Researcher: Which surface of the target does the nanobody cover?

Modeller: It covers a patch of loops and neighbouring helices on a putative D,D-carboxypeptidase-related protein from Gammaproteobacteria, where prolines and leucines lie among arginines and glutamines. All structures and binding effects here are predicted by computer, not measured.

Researcher: The target sequence is: MRTPSTIIPPLTELELTGQVQSHVIELPSQPNLIHQQVLAAFQQLQARAKHAGFNLDVVSSFRSFEQQLRIWNNKFNGLRPILDHDSQPLDPTILSEEEKVFAILRWSMLPGASRHHWGTEIDVCDYSALPQGYQLQLIPQEYDEGGYLASFSTWLDKNIADCGFYRPYRQDLGGVSREPWHLSYLPIAVEAQKEYTLALAIDTIRNADIQGKVAILTNIERIYTQYINNVSAPN

The starting nanobody is: QLQLVESGGGLVQAGGSLRLSCTASGSIVWMGWFRQGPGKEREFVAYIFVSGGYTFYADSVKGRFTISRDNAKNTLYLQMNSLKSEDTAVYYCAAARSYHDDYSVWGKGTRVTVSS

Folding the sequences together gives this model.
Amino acid sequence: MRTPSTIIPPLTELELTGQVQSHVIELPSQPNLIHQQVLAAFQQLQARAKHAGFNLDVVSSFRSFEQQLRIWNNKFNGLRPILDHDSQPLDPTILSEEEKVFAILRWSMLPGASRHHWGTEIDVCDYSALPQGYQLQLIPQEYDEGGYLASFSTWLDKNIADCGFYRPYRQDLGGVSREPWHLSYLPIAVEAQKEYTLALAIDTIRNADIQGKVAILTNIERIYTQYINNVSAPN
Amino acid sequence: QLQLVESGGGLVQAGGSLRLSCTASGSIVWMGWFRQGPGKEREFVAYIFVSGGYTFYADSVKGRFTISRDNAKNTLYLQMNSLKSEDTAVYYCAAARSYHDDYSVWGKGTRVTVSS
Repeated sequence: MRTPSTIIPPLTELELTGQVQSHVIELPSQPNLIHQQVLAAFQQLQARAKHAGFNLDVVSSFRSFEQQLRIWNNKFNGLRPILDHDSQPLDPTILSEEEKVFAILRWSMLPGASRHHWGTEIDVCDYSALPQGYQLQLIPQEYDEGGYLASFSTWLDKNIADCGFYRPYRQDLGGVSREPWHLSYLPIAVEAQKEYTLALAIDTIRNADIQGKVAILTNIERIYTQYINNVSAPN
Repeated sequence: QLQLVESGGGLVQAGGSLRLSCTASGSIVWMGWFRQGPGKEREFVAYIFVSGGYTFYADSVKGRFTISRDNAKNTLYLQMNSLKSEDTAVYYCAAARSYHDDYSVWGKGTRVTVSS
């Protein structure tokens, strides 16, 4: 007789926004963190990928509030490039603050609102499919027809659901760009998404040392509906 | 594992020039230079985007410093001209493994001292 699993409480607001790490554990083979309920499912997916001739490698996973804040502020301040829809760098000096906010949102979520804070999101690749010396860019073209990861990506489409995963950025719905590398563990992520309210988003941004705060708050309802909550349905 | 090694620091008179180098042990997407002056926090200097070769500079160094890279050697350069005493700092090279991640790999630094 199998002992029933302990019910895992919903993520707290600090966990939802990535301000604490109480919900995540380190992967056995690398310093990346994932939600403790995701580990077994991810290892099952890795084993299936290996059997099919792929290595399911982790590029990134849990991201803390402070990590996301640094990414956001660096892009806003011109310390990191902002990429357009075609993954080409923009010149941020010609953009207004509002234009900059939405340009960043195409590829990077607000600190506190990133699904990576939940520990359910894993950016994946197959490093063994890349040529020697190739530098992974993590752009859609690498996963598309003709890209080095095309066969890996096709396998993901057919197999991740069997282990409870889906691609929340499978297609561009007018918000965050298509991210074929991005997997999400549905059983936990669906509940986290329900708990991440507009009120929590507003409070988190008001209290953050975030660049572009006025433009963000002015547009927060649009950002919430068009970017934060605007993900592909599971297939 | 990605490692970064800086070189080229030294003592130089104001108005002079130096070229810093940073050699990476593996492939990288993002490389940039940072510096930390005496009693100051680490600050951004310049970065270069590997794809397309786009460059960005802190306002304090625009027109005086030039960032470049040699892809064949996995080496990042910072040409520093018209040096001022306020450019005195330890200069660090930094890299990120992907566009979506923060800078995660740092060199140990190379000291630049600009005498008046």

Numbering runs sequentially along each chain, without an antibody scheme. Edits go into the template, the best nanobody so far. What does Y99W do in the third binding loop, CDR3?

Modeller: It is predicted to be harmful. Binder Tyr99 hydrogen-bonds to the target's Lys75 and the backbone of Pro81 and Leu83. Tryptophan lacks its hydroxyl, but this design has no reliable pose, so the cause is uncertain.

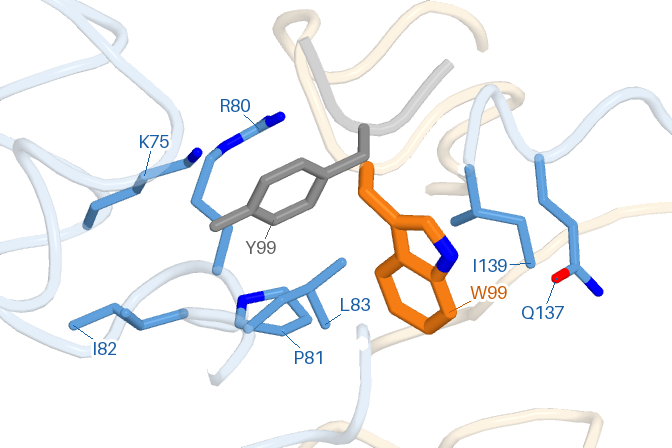
Y99W near target Lys75, Pro81 and Leu83, with the old side chain gray, the new one orange and target residues blue. The close-ups each come from a single predicted structure, whose polar contacts are dashed; the discussion ignores those that don't recur across predictions.

Researcher: And S51T, in CDR2?

Modeller: That is predicted to be neutral. Serine only grazes target Gln137, while threonine hydrogen-bonds to it, perhaps merely replacing a bond to water. The template stays.

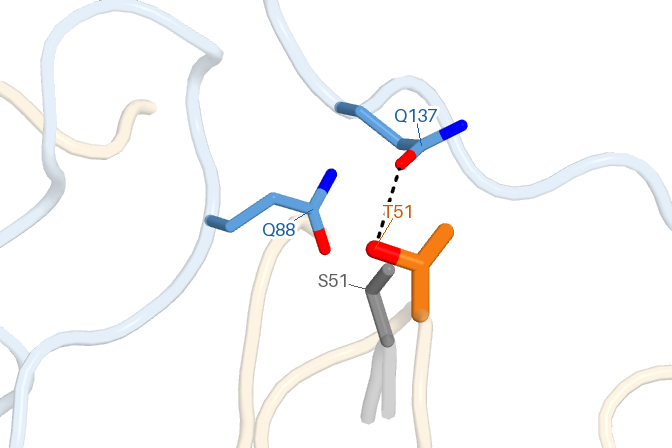
S51T with target Gln88 and Gln137.

Researcher: What about Y47L, just before CDR2?

Modeller: A large predicted loss. Binder Tyr47 rests against target Leu79, Arg80 and Pro81. The leucine design cannot be placed with confidence, which suggests that this loop needs the broad aromatic side chain.

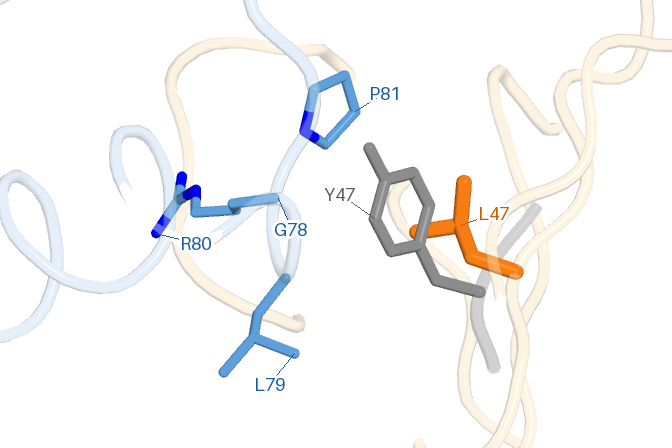
Y47L beside target Leu79, Arg80 and Pro81.

Researcher: How does Y54F fare in CDR2?

Modeller: It is much more likely to bind, by the model, and becomes the template. Tyrosine touches target Pro89, whereas phenylalanine also reaches Leu90 and Asp91. Without a hydroxyl to keep hydrated, the ring may settle closer to that loop. Binder Phe56 also meets target Thr93, although binder Ile28 and Val50 let go of target Gln135.

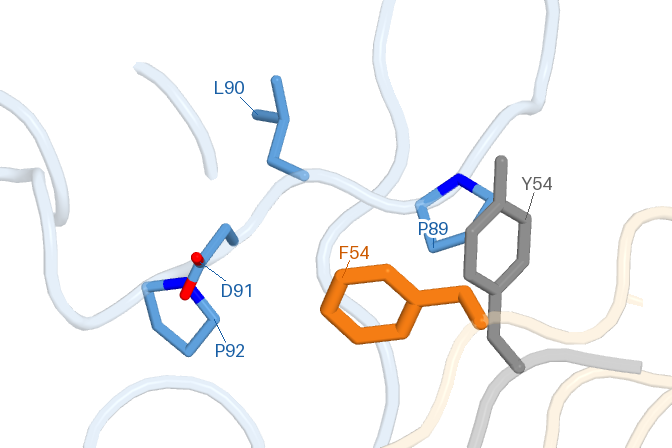
Y54F with target Pro89, Leu90 and Asp91.

Researcher: What comes of I28Y, in CDR1?

Modeller: It is predicted to be helpful and is carried forward. Neither residue touches the target steadily here, so the contacts do not explain the result.

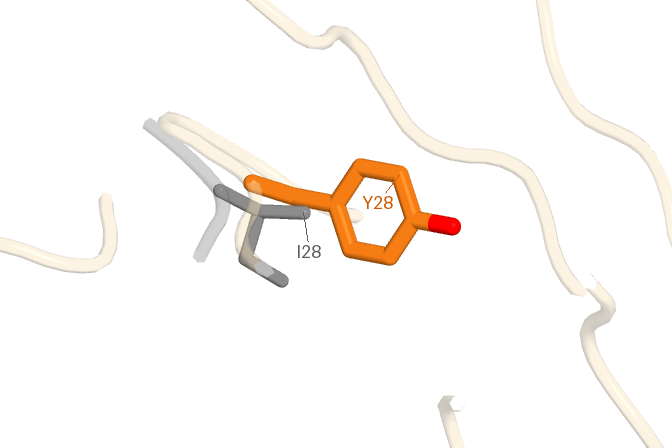
I28Y, with no target residue near enough to draw.

Researcher: And F54S+H100Y?

Modeller: The pair is predicted to be strongly deleterious. In the template, Phe54 covers the target's Pro89 loop, while binder His100 lies against target Trp107, Leu138 and Trp181 and bonds to the Leu138 backbone. No dependable pose emerges afterwards. Serine may cover too little or tyrosine may crowd its site, but their effects cannot be separated.

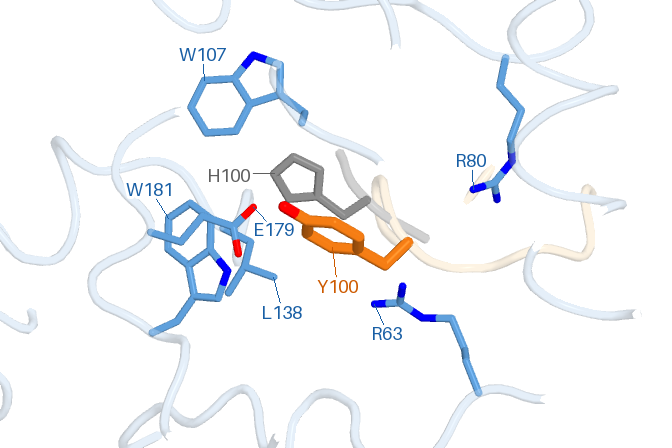
H100Y among target Trp107, Leu138 and Trp181.

Researcher: What does R97N do in CDR3?

Modeller: It makes the design far less likely to bind, by the model. Binder Arg97 hydrogen-bonds through its backbone to target Gln135, while asparagine only brushes target Leu136. Binder Tyr99 also loses contact with target Ser87 and Gln137. Since asparagine has the same backbone atoms, the arginine side chain may help position the loop.

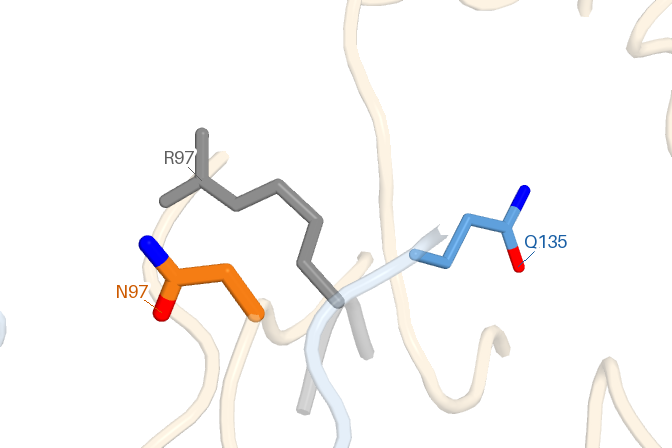
R97N beside target Gln135.

Researcher: How about F54N?

Modeller: The predicted loss is large. Where phenylalanine spans target Pro89, Leu90 and Asp91, asparagine scarcely reaches Pro89, and binder Phe56 loses target Gly78 and Thr93. A small polar amide seems a poor substitute for the ring.

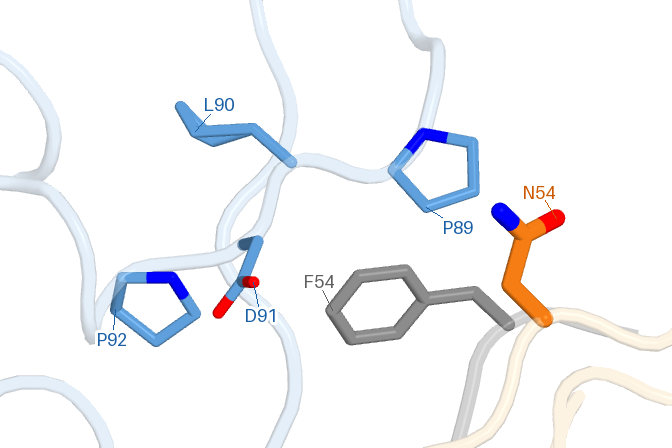
F54N near target Pro89, Leu90 and Asp91.

Researcher: And F54I?

Modeller: It is predicted to be very harmful too, and yields no trustworthy pose. Isoleucine is nonpolar but branched, so hydrophobicity alone appears insufficient. The target's Pro89 loop probably favors a flat ring, and the template keeps Phe54.

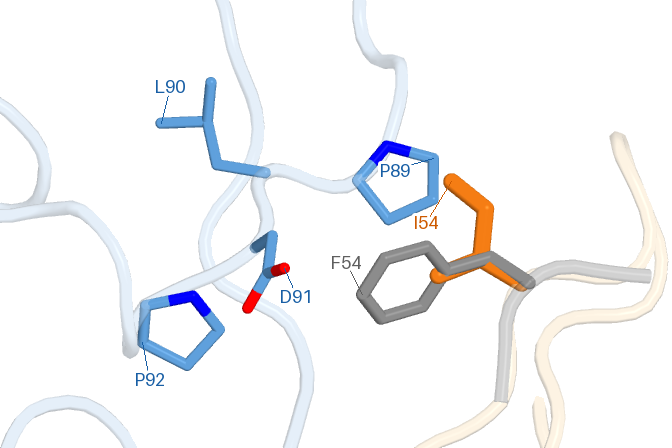
F54I laid onto the earlier design's pose, with target Pro89, Leu90 and Asp91.

Researcher: What happens with V29L, in CDR1?

Modeller: It is predicted to be beneficial and joins the template. Both side chains lean on target Gln137, so the differences lie elsewhere. Binder Tyr99 regains hydrogen bonds to target Lys75 and the Pro81 backbone while leaving Ser87 and Gln137, and binder Phe56 leaves target Thr93. The longer leucine may adjust how neighbouring CDR3 sits.

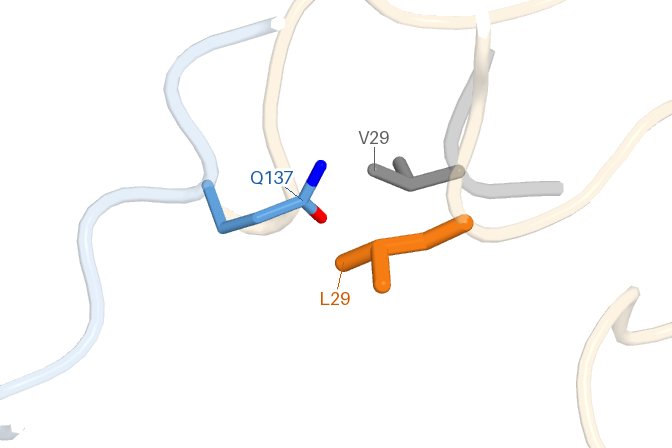
V29L beside target Gln137.

Researcher: What does Y99W do on this template?

Modeller: It brings a large predicted loss. Tryptophan keeps the backbone bond to target Arg80, still touches Pro81 and Leu83, and reaches Gln137. However, it gives up tyrosine's hydrogen bonds to target Lys75, Pro81 and Leu83, and added packing elsewhere apparently fails to compensate.

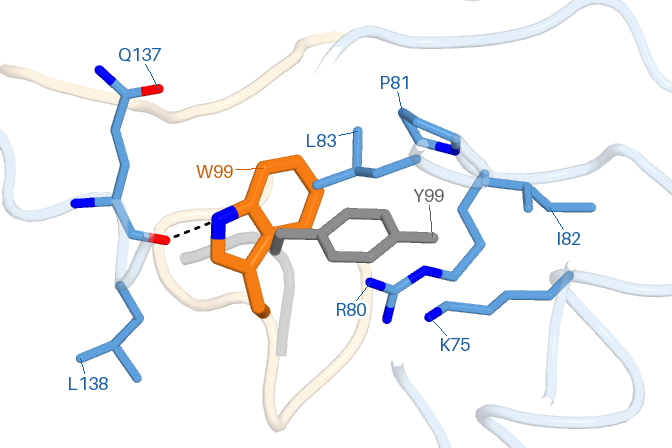
Y99W with target Lys75, Pro81, Leu83 and Gln137.

Researcher: And Y99W+Y103D, both in CDR3?

Modeller: Together they give a predicted gain and form the new template. Binder Tyr103 lies against target Arg80 and bonds to the Leu79 backbone, whereas aspartate forms a salt bridge with that arginine. The pose shifts, with binder Trp99 against target Pro81, Leu83, Pro89 and Gln137. Binder Ser27 and Leu29 engage target Gln135, and binder Phe34 replaces Phe44 and Tyr47 on target Leu79.

Because Y99W alone is predicted to be harmful, Y103D makes the difference, plausibly through charge pairing in a pose that accommodates tryptophan. Its effect without Trp99 is unknown.

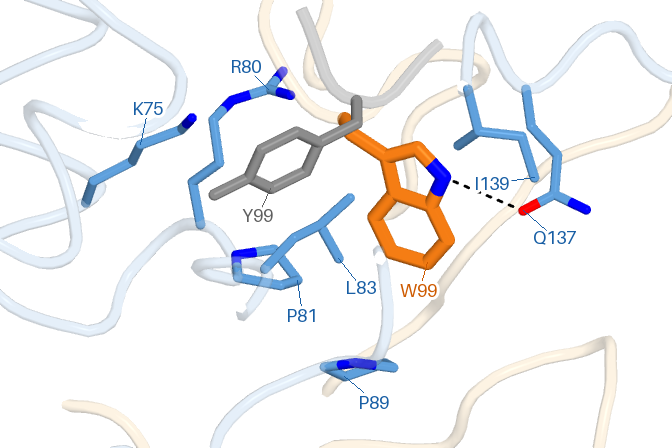
Y99W in the paired design, with target Arg80, Pro81, Pro89 and Gln137.

Researcher: What about F49R, in CDR2?

Modeller: By the model, this design is much less likely to bind. Binder Phe49 sits against target Pro81 and Pro89, and arginine trades that packing for a hydrogen bond to target Gln88. Binder Ser27 and Tyr47 also lose their bonds to target Gln135 and Gly78, respectively. Proline rings pair well with aromatic faces, which a flexible charged chain probably cannot replace.

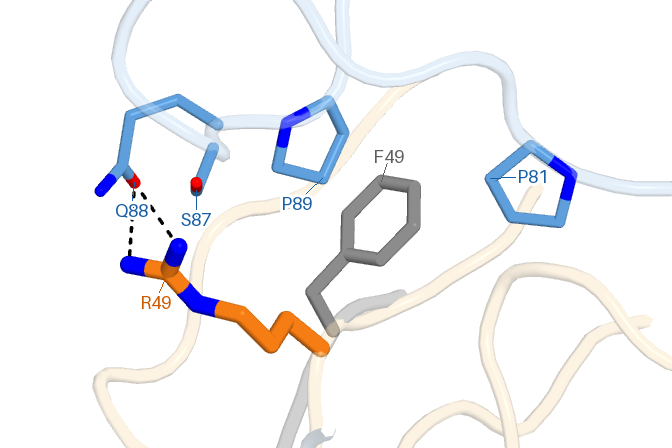
F49R among target Pro81, Gln88 and Pro89.

Researcher: And D101Y, in CDR3?

Modeller: It is predicted to be harmless, with no clear gain, so the template keeps Asp101. Tyrosine gives up the salt bridge to target Arg63, but contacts target Val59, Ser60, Arg63 and Leu138 and hydrogen-bonds to Asp123. The backbone bond to target Arg80 survives. The new contacts may roughly offset the lost charge pair.

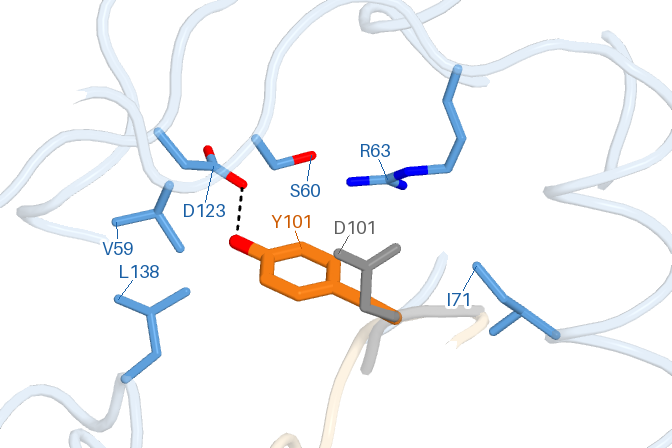
D101Y with target Val59, Ser60, Arg63, Asp123 and Leu138.

Researcher: Which design ranks highest overall?

Modeller: The one carrying I28Y+V29L+Y54F+Y99W+Y103D. By the model, it is far more likely to bind than the start, and its interface is confidently predicted.

Its sequence is: QLQLVESGGGLVQAGGSLRLSCTASGSYLWMGWFRQGPGKEREFVAYIFVSGGFTFYADSVKGRFTISRDNAKNTLYLQMNSLKSEDTAVYYCAAARSWHDDDSVWGKGTRVTVSS

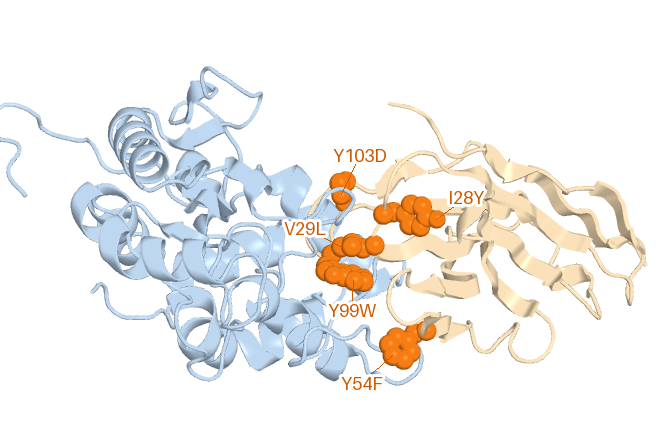
The final complex, with the target pale blue, the binder pale orange and side chains that differ from the start as orange spheres.

Researcher: So what does this target want from a binder?

Modeller: The predictions favor aromatic rings over its proline-rich loop. Binder Trp30, Tyr47, Phe49 and Trp99 gather around target Pro81. Phenylalanine is the preferred residue among those tried at binder position 54, although in the final pose binder Phe56 covers target Pro89 through Pro92.

The favored design also offers acids to the target's arginines: binder Asp101, Asp102 and Asp103 pair with Arg63, Arg70 and Arg80, respectively, though tyrosine serves about equally at 101. Binder Leu29 and Arg97 hold the edge around target Gln135, binder His100 meets target Trp107, and binder Tyr28 is favored without a steady contact.

The predictions argue against leucine at binder position 47, arginine at 49, asparagine or isoleucine at 54, and asparagine at 97. At 99, they favor tyrosine unless tryptophan comes with Asp103.